User: The target is an ABM domain-containing protein from Pleosporales.

Target sequence: MPSKPGAIVTVLYRRTSDLTFNAAYYLSTHIPLFTEKWTPHGLLGATLCEATADSEFAYTVVTEWKDAEGFSTAMKDEQESKIIMNDVPNFTSGAPIFVVGKILSKNTAEKI

Starting nanobody, numbered sequentially along the chain: EVQLVESGGGLVQAGGSLRLSCVASGINISGATIAWYRQPPGNERDWVATIVFIFPFYADSVKGRFTVSRDNAKNTLYLQMNSLEPEDTATYYCWDMLRNIWGQGTLVTVSS

Expert: All structures and binding outcomes here are predictions, and none has been checked by experiment.

User: What does I54F/F55M do to the nanobody?

Expert: It outperforms the start in silico and becomes the baseline. In CDR2, Ile54 lies against the target's Glu78, and the larger Phe54 also reaches Ser81. Met55 keeps the old ring's contacts with target Ser81 and Met85 but loses Lys82. Wider coverage of this helix at 54 may help, though neither swap is tested alone.

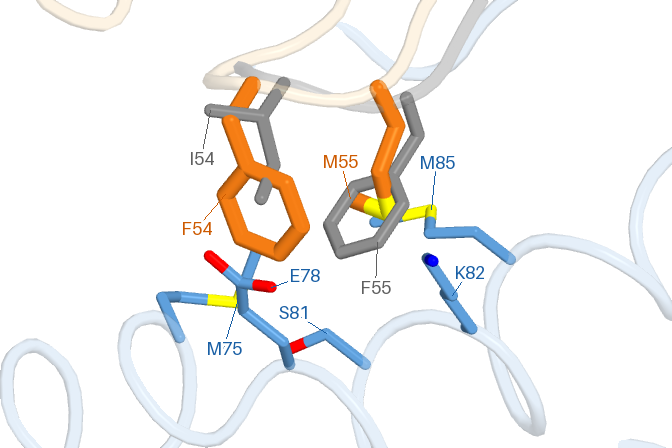
I54F/F55M near target Glu78, Ser81, Lys82 and Met85, with old side chains gray, new ones orange and target residues blue. These views use one predicted model apiece and draw its polar contacts as dashes; some don't hold up in repeat predictions, and the text doesn't count them.

User: How about S30E/F57K?

Expert: This design badly underperforms in silico, with no reliable binding pose. Ser30 in CDR1 has no lasting target contact, while the binder's Phe57 rests on target Met85. Either the added acid or the lost ring could be responsible.

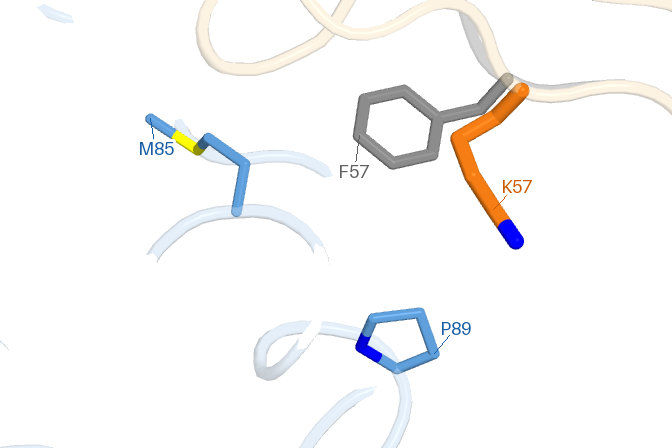
F57K overlaid on the baseline pose, near target Met85 and Pro89.

User: And S30E/M97E?

Expert: It underperforms by a wide margin in silico. Glu30 stays off the target. In CDR3, Glu97 forms a salt bridge with target Arg14 and still touches Ile97, but gives up Met97's Ala95 contact and backbone hydrogen bond to Arg14. The binder's Thr33 and Leu98 also lose hydrogen bonds, to Pro96 and Arg14 respectively. The charge pair and some new packing elsewhere apparently cannot compensate.

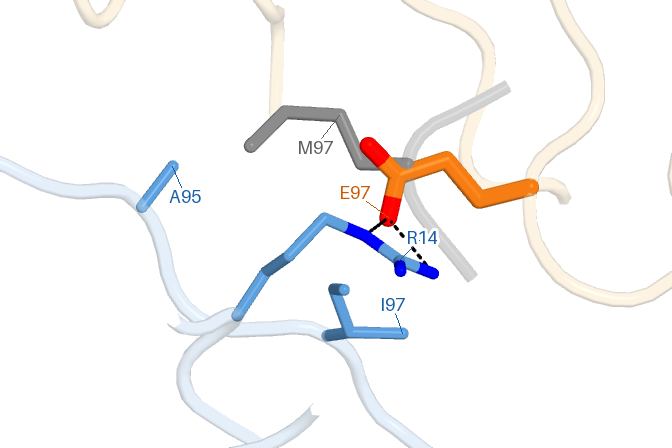
M97E beside target Arg14, Ala95 and Ile97.

User: What happens with A32S/M55F/N100E?

Expert: In silico it underperforms severely, and its placement is uncertain. The binder's Ala32 has no steady contact, Met55 lies on target Ser81 and Met85, and Asn100 touches Arg14. Phe55 is already accommodated in the starting design, so suspicion leans toward the other swaps, even though an acid near arginine looks attractive.

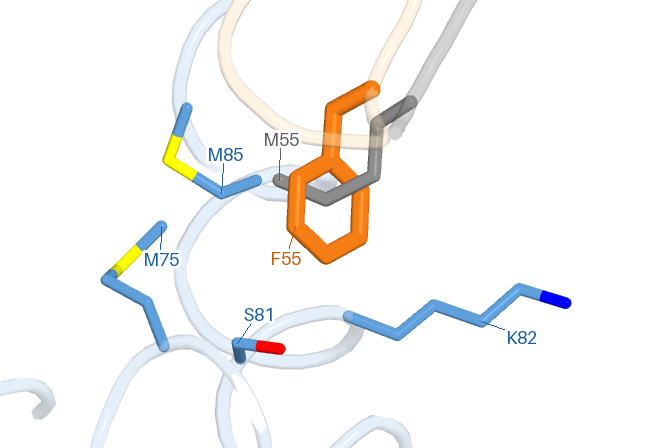
M55F near target Ser81, Lys82 and Met85.

User: What about S30E/G31T/M97E?

Expert: The design heavily underperforms the baseline in silico. Neither CDR1 position holds a target contact before or after. Glu97 again pairs with target Arg14, and the hydrogen bonds from binder positions 33, 97 and 98 again vanish, as does Val52's packing on target Pro96. Adding Thr31 does not rescue S30E/M97E.

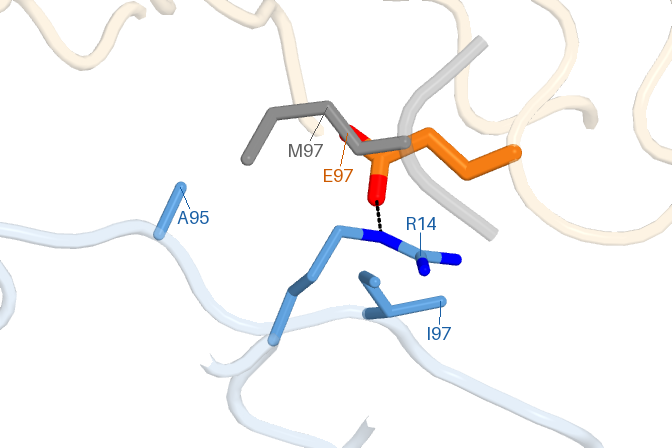
M97E with target Arg14, Ala95 and Ile97.

User: How does T33Y/F57N/R99M fare?

Expert: It underperforms sharply in silico, with no convincing pose. The binder's Thr33 hydrogen-bonds to the backbone of target Pro96 and touches Ile97, a snug arrangement that tyrosine may crowd. The design also removes Phe57's ring from target Met85 and replaces Arg99, which only grazes Arg14, so the cause is unresolved.

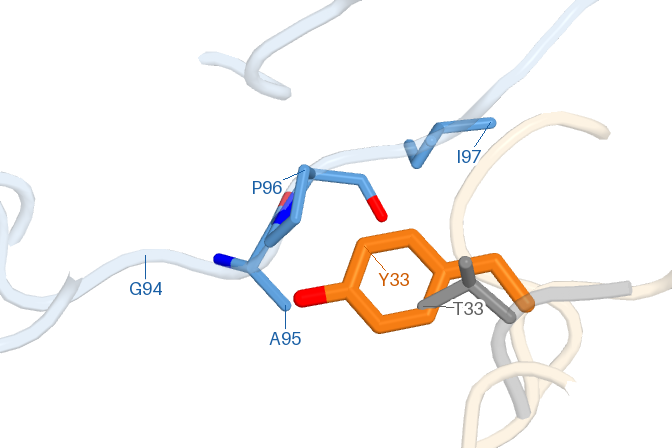
T33Y overlaid on the baseline pose, near target Ala95, Pro96 and Ile97.

User: And M55F/F57R/M97E?

Expert: It roughly ties in silico, so the baseline stays. Phe55 adds target Lys82 to Ser81 and Met85. Arg57 leaves Met85 for Pro89 and hydrogen-bonds to the backbone of target Gly94. Glu97 loses Ala95 but keeps Ile97 and the backbone bond to Arg14. Glutamate is therefore tolerable at 97 in this combination, which retains the binder's Ser30.

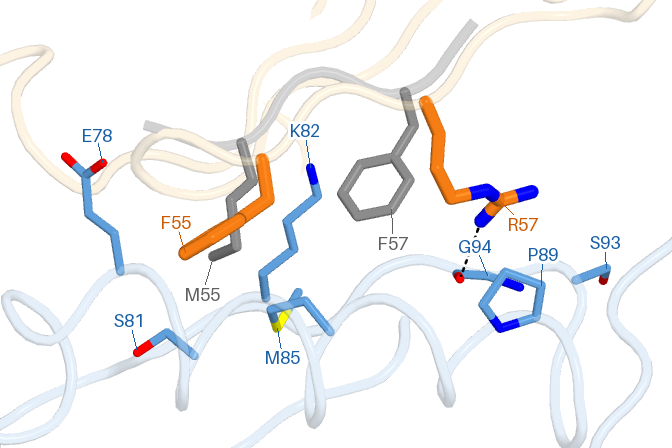
M55F and F57R near target Lys82, Met85, Pro89 and Gly94.

User: What comes of T50S/V52L/W95F?

Expert: The design underperforms markedly in silico and finds no dependable pose. The binder's Thr50 just brushes target Ala95, Val52 sits against Pro96 and Phe98, and Trp95 lies against Arg14. Each swap is conservative, but together they may spoil a close fit.

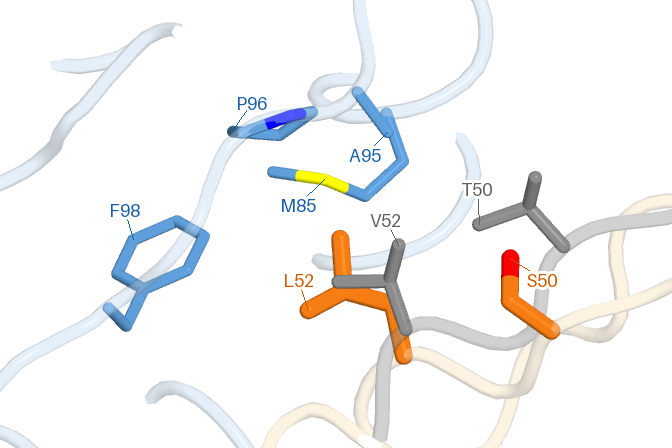
T50S and V52L near target Ala95, Pro96 and Phe98.

User: How about M55F/P56K/F57K?

Expert: This one outperforms the baseline in silico and replaces it, carrying all three swaps forward. Phe55 keeps target Met85 and trades Ser81 for Val88, Ala95 and Pro96, a nonpolar patch suited to a ring. Lys57 leaves Met85 and hydrogen-bonds to the backbone of target Ser93. The binder's Met97 loses Ala95, and Asn100 loosens from Arg14.

Position 56 has no steady contact either way, but removing proline may let CDR2 settle differently. The credit belongs to the combination, since Phe55 and Lys57 each also appear in designs that underperform.

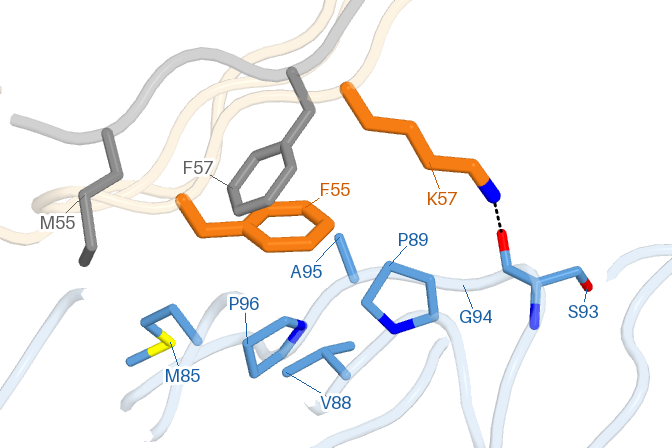
M55F and F57K near target Met85, Val88, Ser93, Ala95 and Pro96.

User: What does F54I/K57G do?

Expert: In silico it underperforms the new baseline by far, leaving the pose uncertain. The binder's Phe54 now spans target Lys76, Glu78, Ser81 and Lys82. Isoleucine offers less surface, and glycine removes the side chain at 57, where lysine bonds to Ser93. Losing both may leave CDR2 poorly anchored.

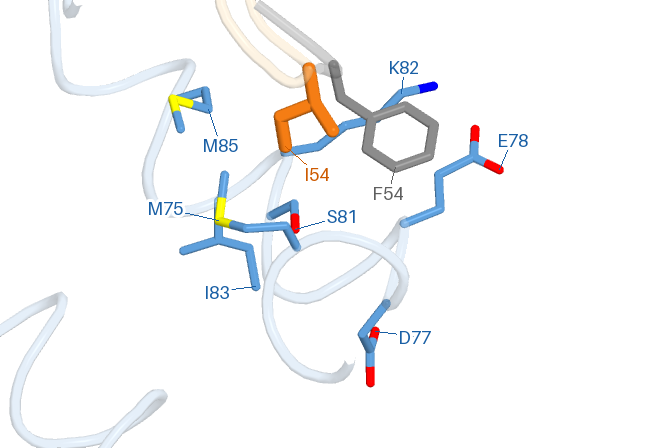
F54I overlaid on the baseline pose, near target Glu78, Ser81 and Lys82.

User: And W95Y/L98I/N100F?

Expert: It underperforms drastically in silico, without a trustworthy pose. In CDR3, Trp95 lies against target Arg14, Leu98 binds Arg14 through its backbone while touching Ile97 and Val99, and Asn100 skims Arg14 and Glu56. A smaller ring at 95 or branching near the backbone at 98 could upset this cluster, as could the bulk at 100.

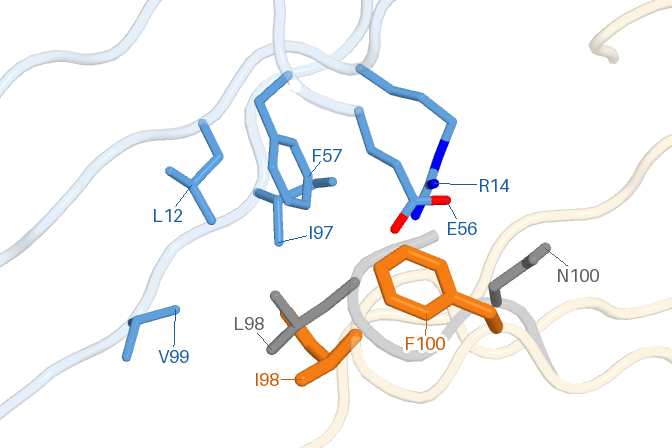
L98I and N100F near target Arg14, Glu56, Ile97 and Val99.

User: What about F53L/K57G/W95Y?

Expert: The design greatly underperforms in silico, and its pose moves. The binder's Phe53 nestles among target Phe71, Met75 and Phe98, whereas Leu53 reaches only Met75. Gly57 loses the Ser93 bond, Tyr95 scarcely meets Arg14, and Phe55 slips off Ala95. All three smaller residues give up contacts, so each plausibly contributes.

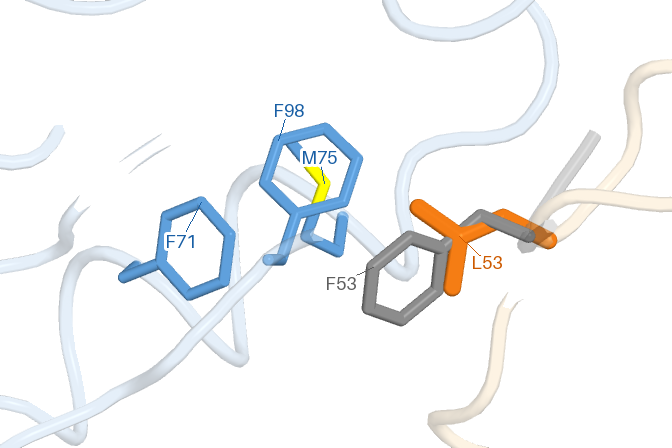
F53L beside target Phe71, Met75 and Phe98.

User: How does T33M/F54D/K57L do?

Expert: It strongly underperforms in silico, with no settled placement. Methionine lacks the hydroxyl with which the binder's Thr33 can bond to target Pro96, and leucine lacks the amine with which Lys57 can reach Ser93. Asp54 replaces a broad ring with a short acid near target Glu78. Any of these could hurt.

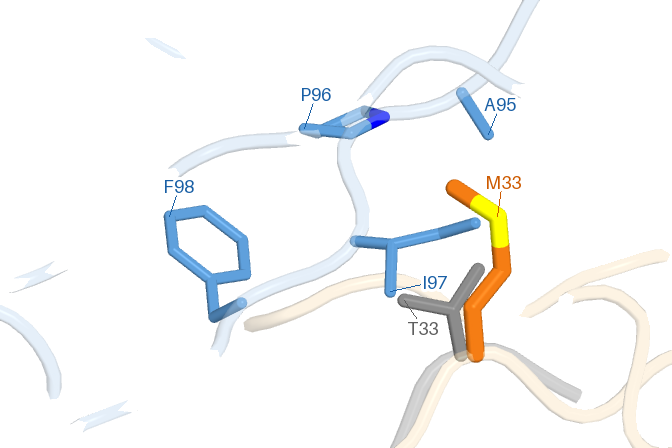
T33M overlaid on the baseline pose, near target Pro96, Ile97 and Phe98.

User: And F54I/K57R/M97E?

Expert: It comes out about level in silico, leaving the baseline in place. Ile54 retains target Ser81 and Lys82 but drops Lys76 and Glu78. Where Lys57 bonds only to Ser93, Arg57 bonds to the backbones of target Thr92, Ser93 and Gly94 and lies against Pro89. Glu97 keeps its backbone bond to Arg14 and its Ile97 contact, adding packing on Arg14. Arginine's several hydrogen-bond donors may offset the smaller residue at 54.

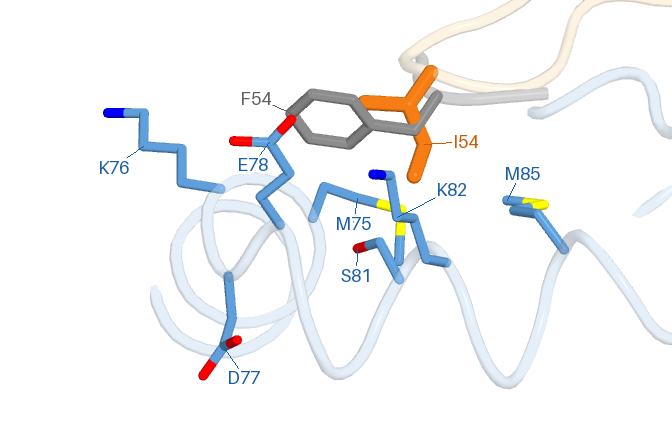
F54I near target Lys76, Glu78, Ser81 and Lys82.

User: What happens with F53W/L98V?

Expert: It underperforms substantially in silico, yielding no credible pose. Tryptophan may overfill Phe53's site among target Phe71, Met75 and Phe98, while valine may fall short of Leu98's reach to target Ile97 and Val99. The two effects cannot be separated.

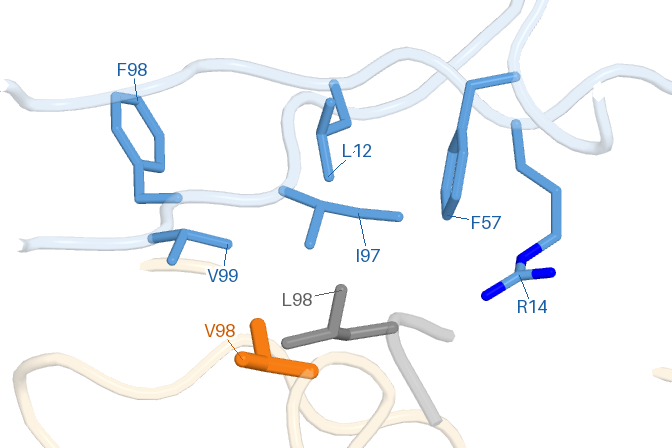
L98V near target Arg14, Ile97 and Val99.

User: How about F53L/M97W?

Expert: In silico this design underperforms badly, and its pose is unresolved. Leucine again removes the binder's ring from between target Phe71 and Phe98. Tryptophan may be too bulky where the flexible Met97 touches target Ile97 and bonds to Arg14 through its backbone.

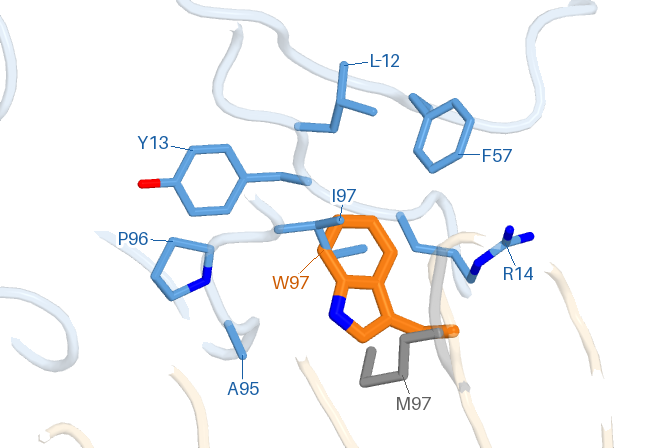
M97W overlaid on the baseline pose, near target Arg14, Pro96 and Ile97.

User: Which design is best overall?

Expert: The one carrying I54F/P56K/F57K relative to the start, with Phe55 restored. It far outperforms the start in silico, and its interface is predicted with confidence.

Final sequence: EVQLVESGGGLVQAGGSLRLSCVASGINISGATIAWYRQPPGNERDWVATIVFFFKKYADSVKGRFTVSRDNAKNTLYLQMNSLEPEDTATYYCWDMLRNIWGQGTLVTVSS

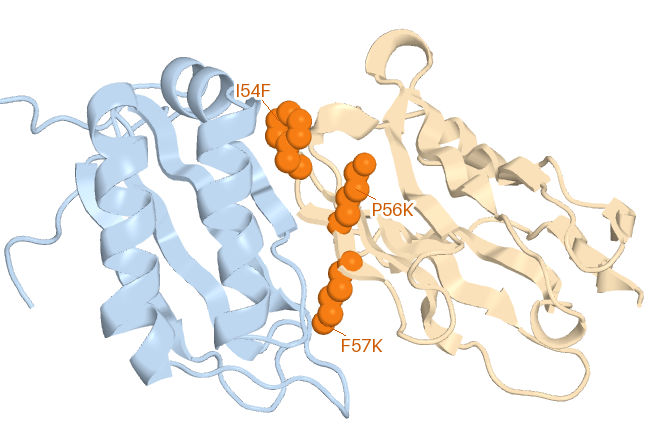
The final complex, with the target pale blue, the binder pale orange and side chains that differ from the start as orange spheres.

User: What does this target want from a binder?

Expert: The predictions favor an aromatic CDR2: Phe53 among target Phe71, Met75 and Phe98, Phe54 along the helix from Lys76 to Lys82, and Phe55 on Met85, Val88, Ala95 and Pro96. At binder position 57, they favor lysine or arginine reaching the target backbone around Ser93, with Lys56 alongside in the best design.

They also favor keeping the binder's compact Thr33 and Val52 against target Pro96, Trp95 against Arg14, and Leu98 on Ile97 and Val99. Position 97 accepts methionine, or glutamate in designs with Arg57, provided the backbone bonds from 97 and 98 to target Arg14 survive.

They disfavor designs with Glu30 or Gly57, with resized side chains at binder positions 33, 52, 53, 95 or 98, or with an Arg14 salt bridge in place of those backbone bonds. Because every design combines swaps, these preferences for single positions remain inferences.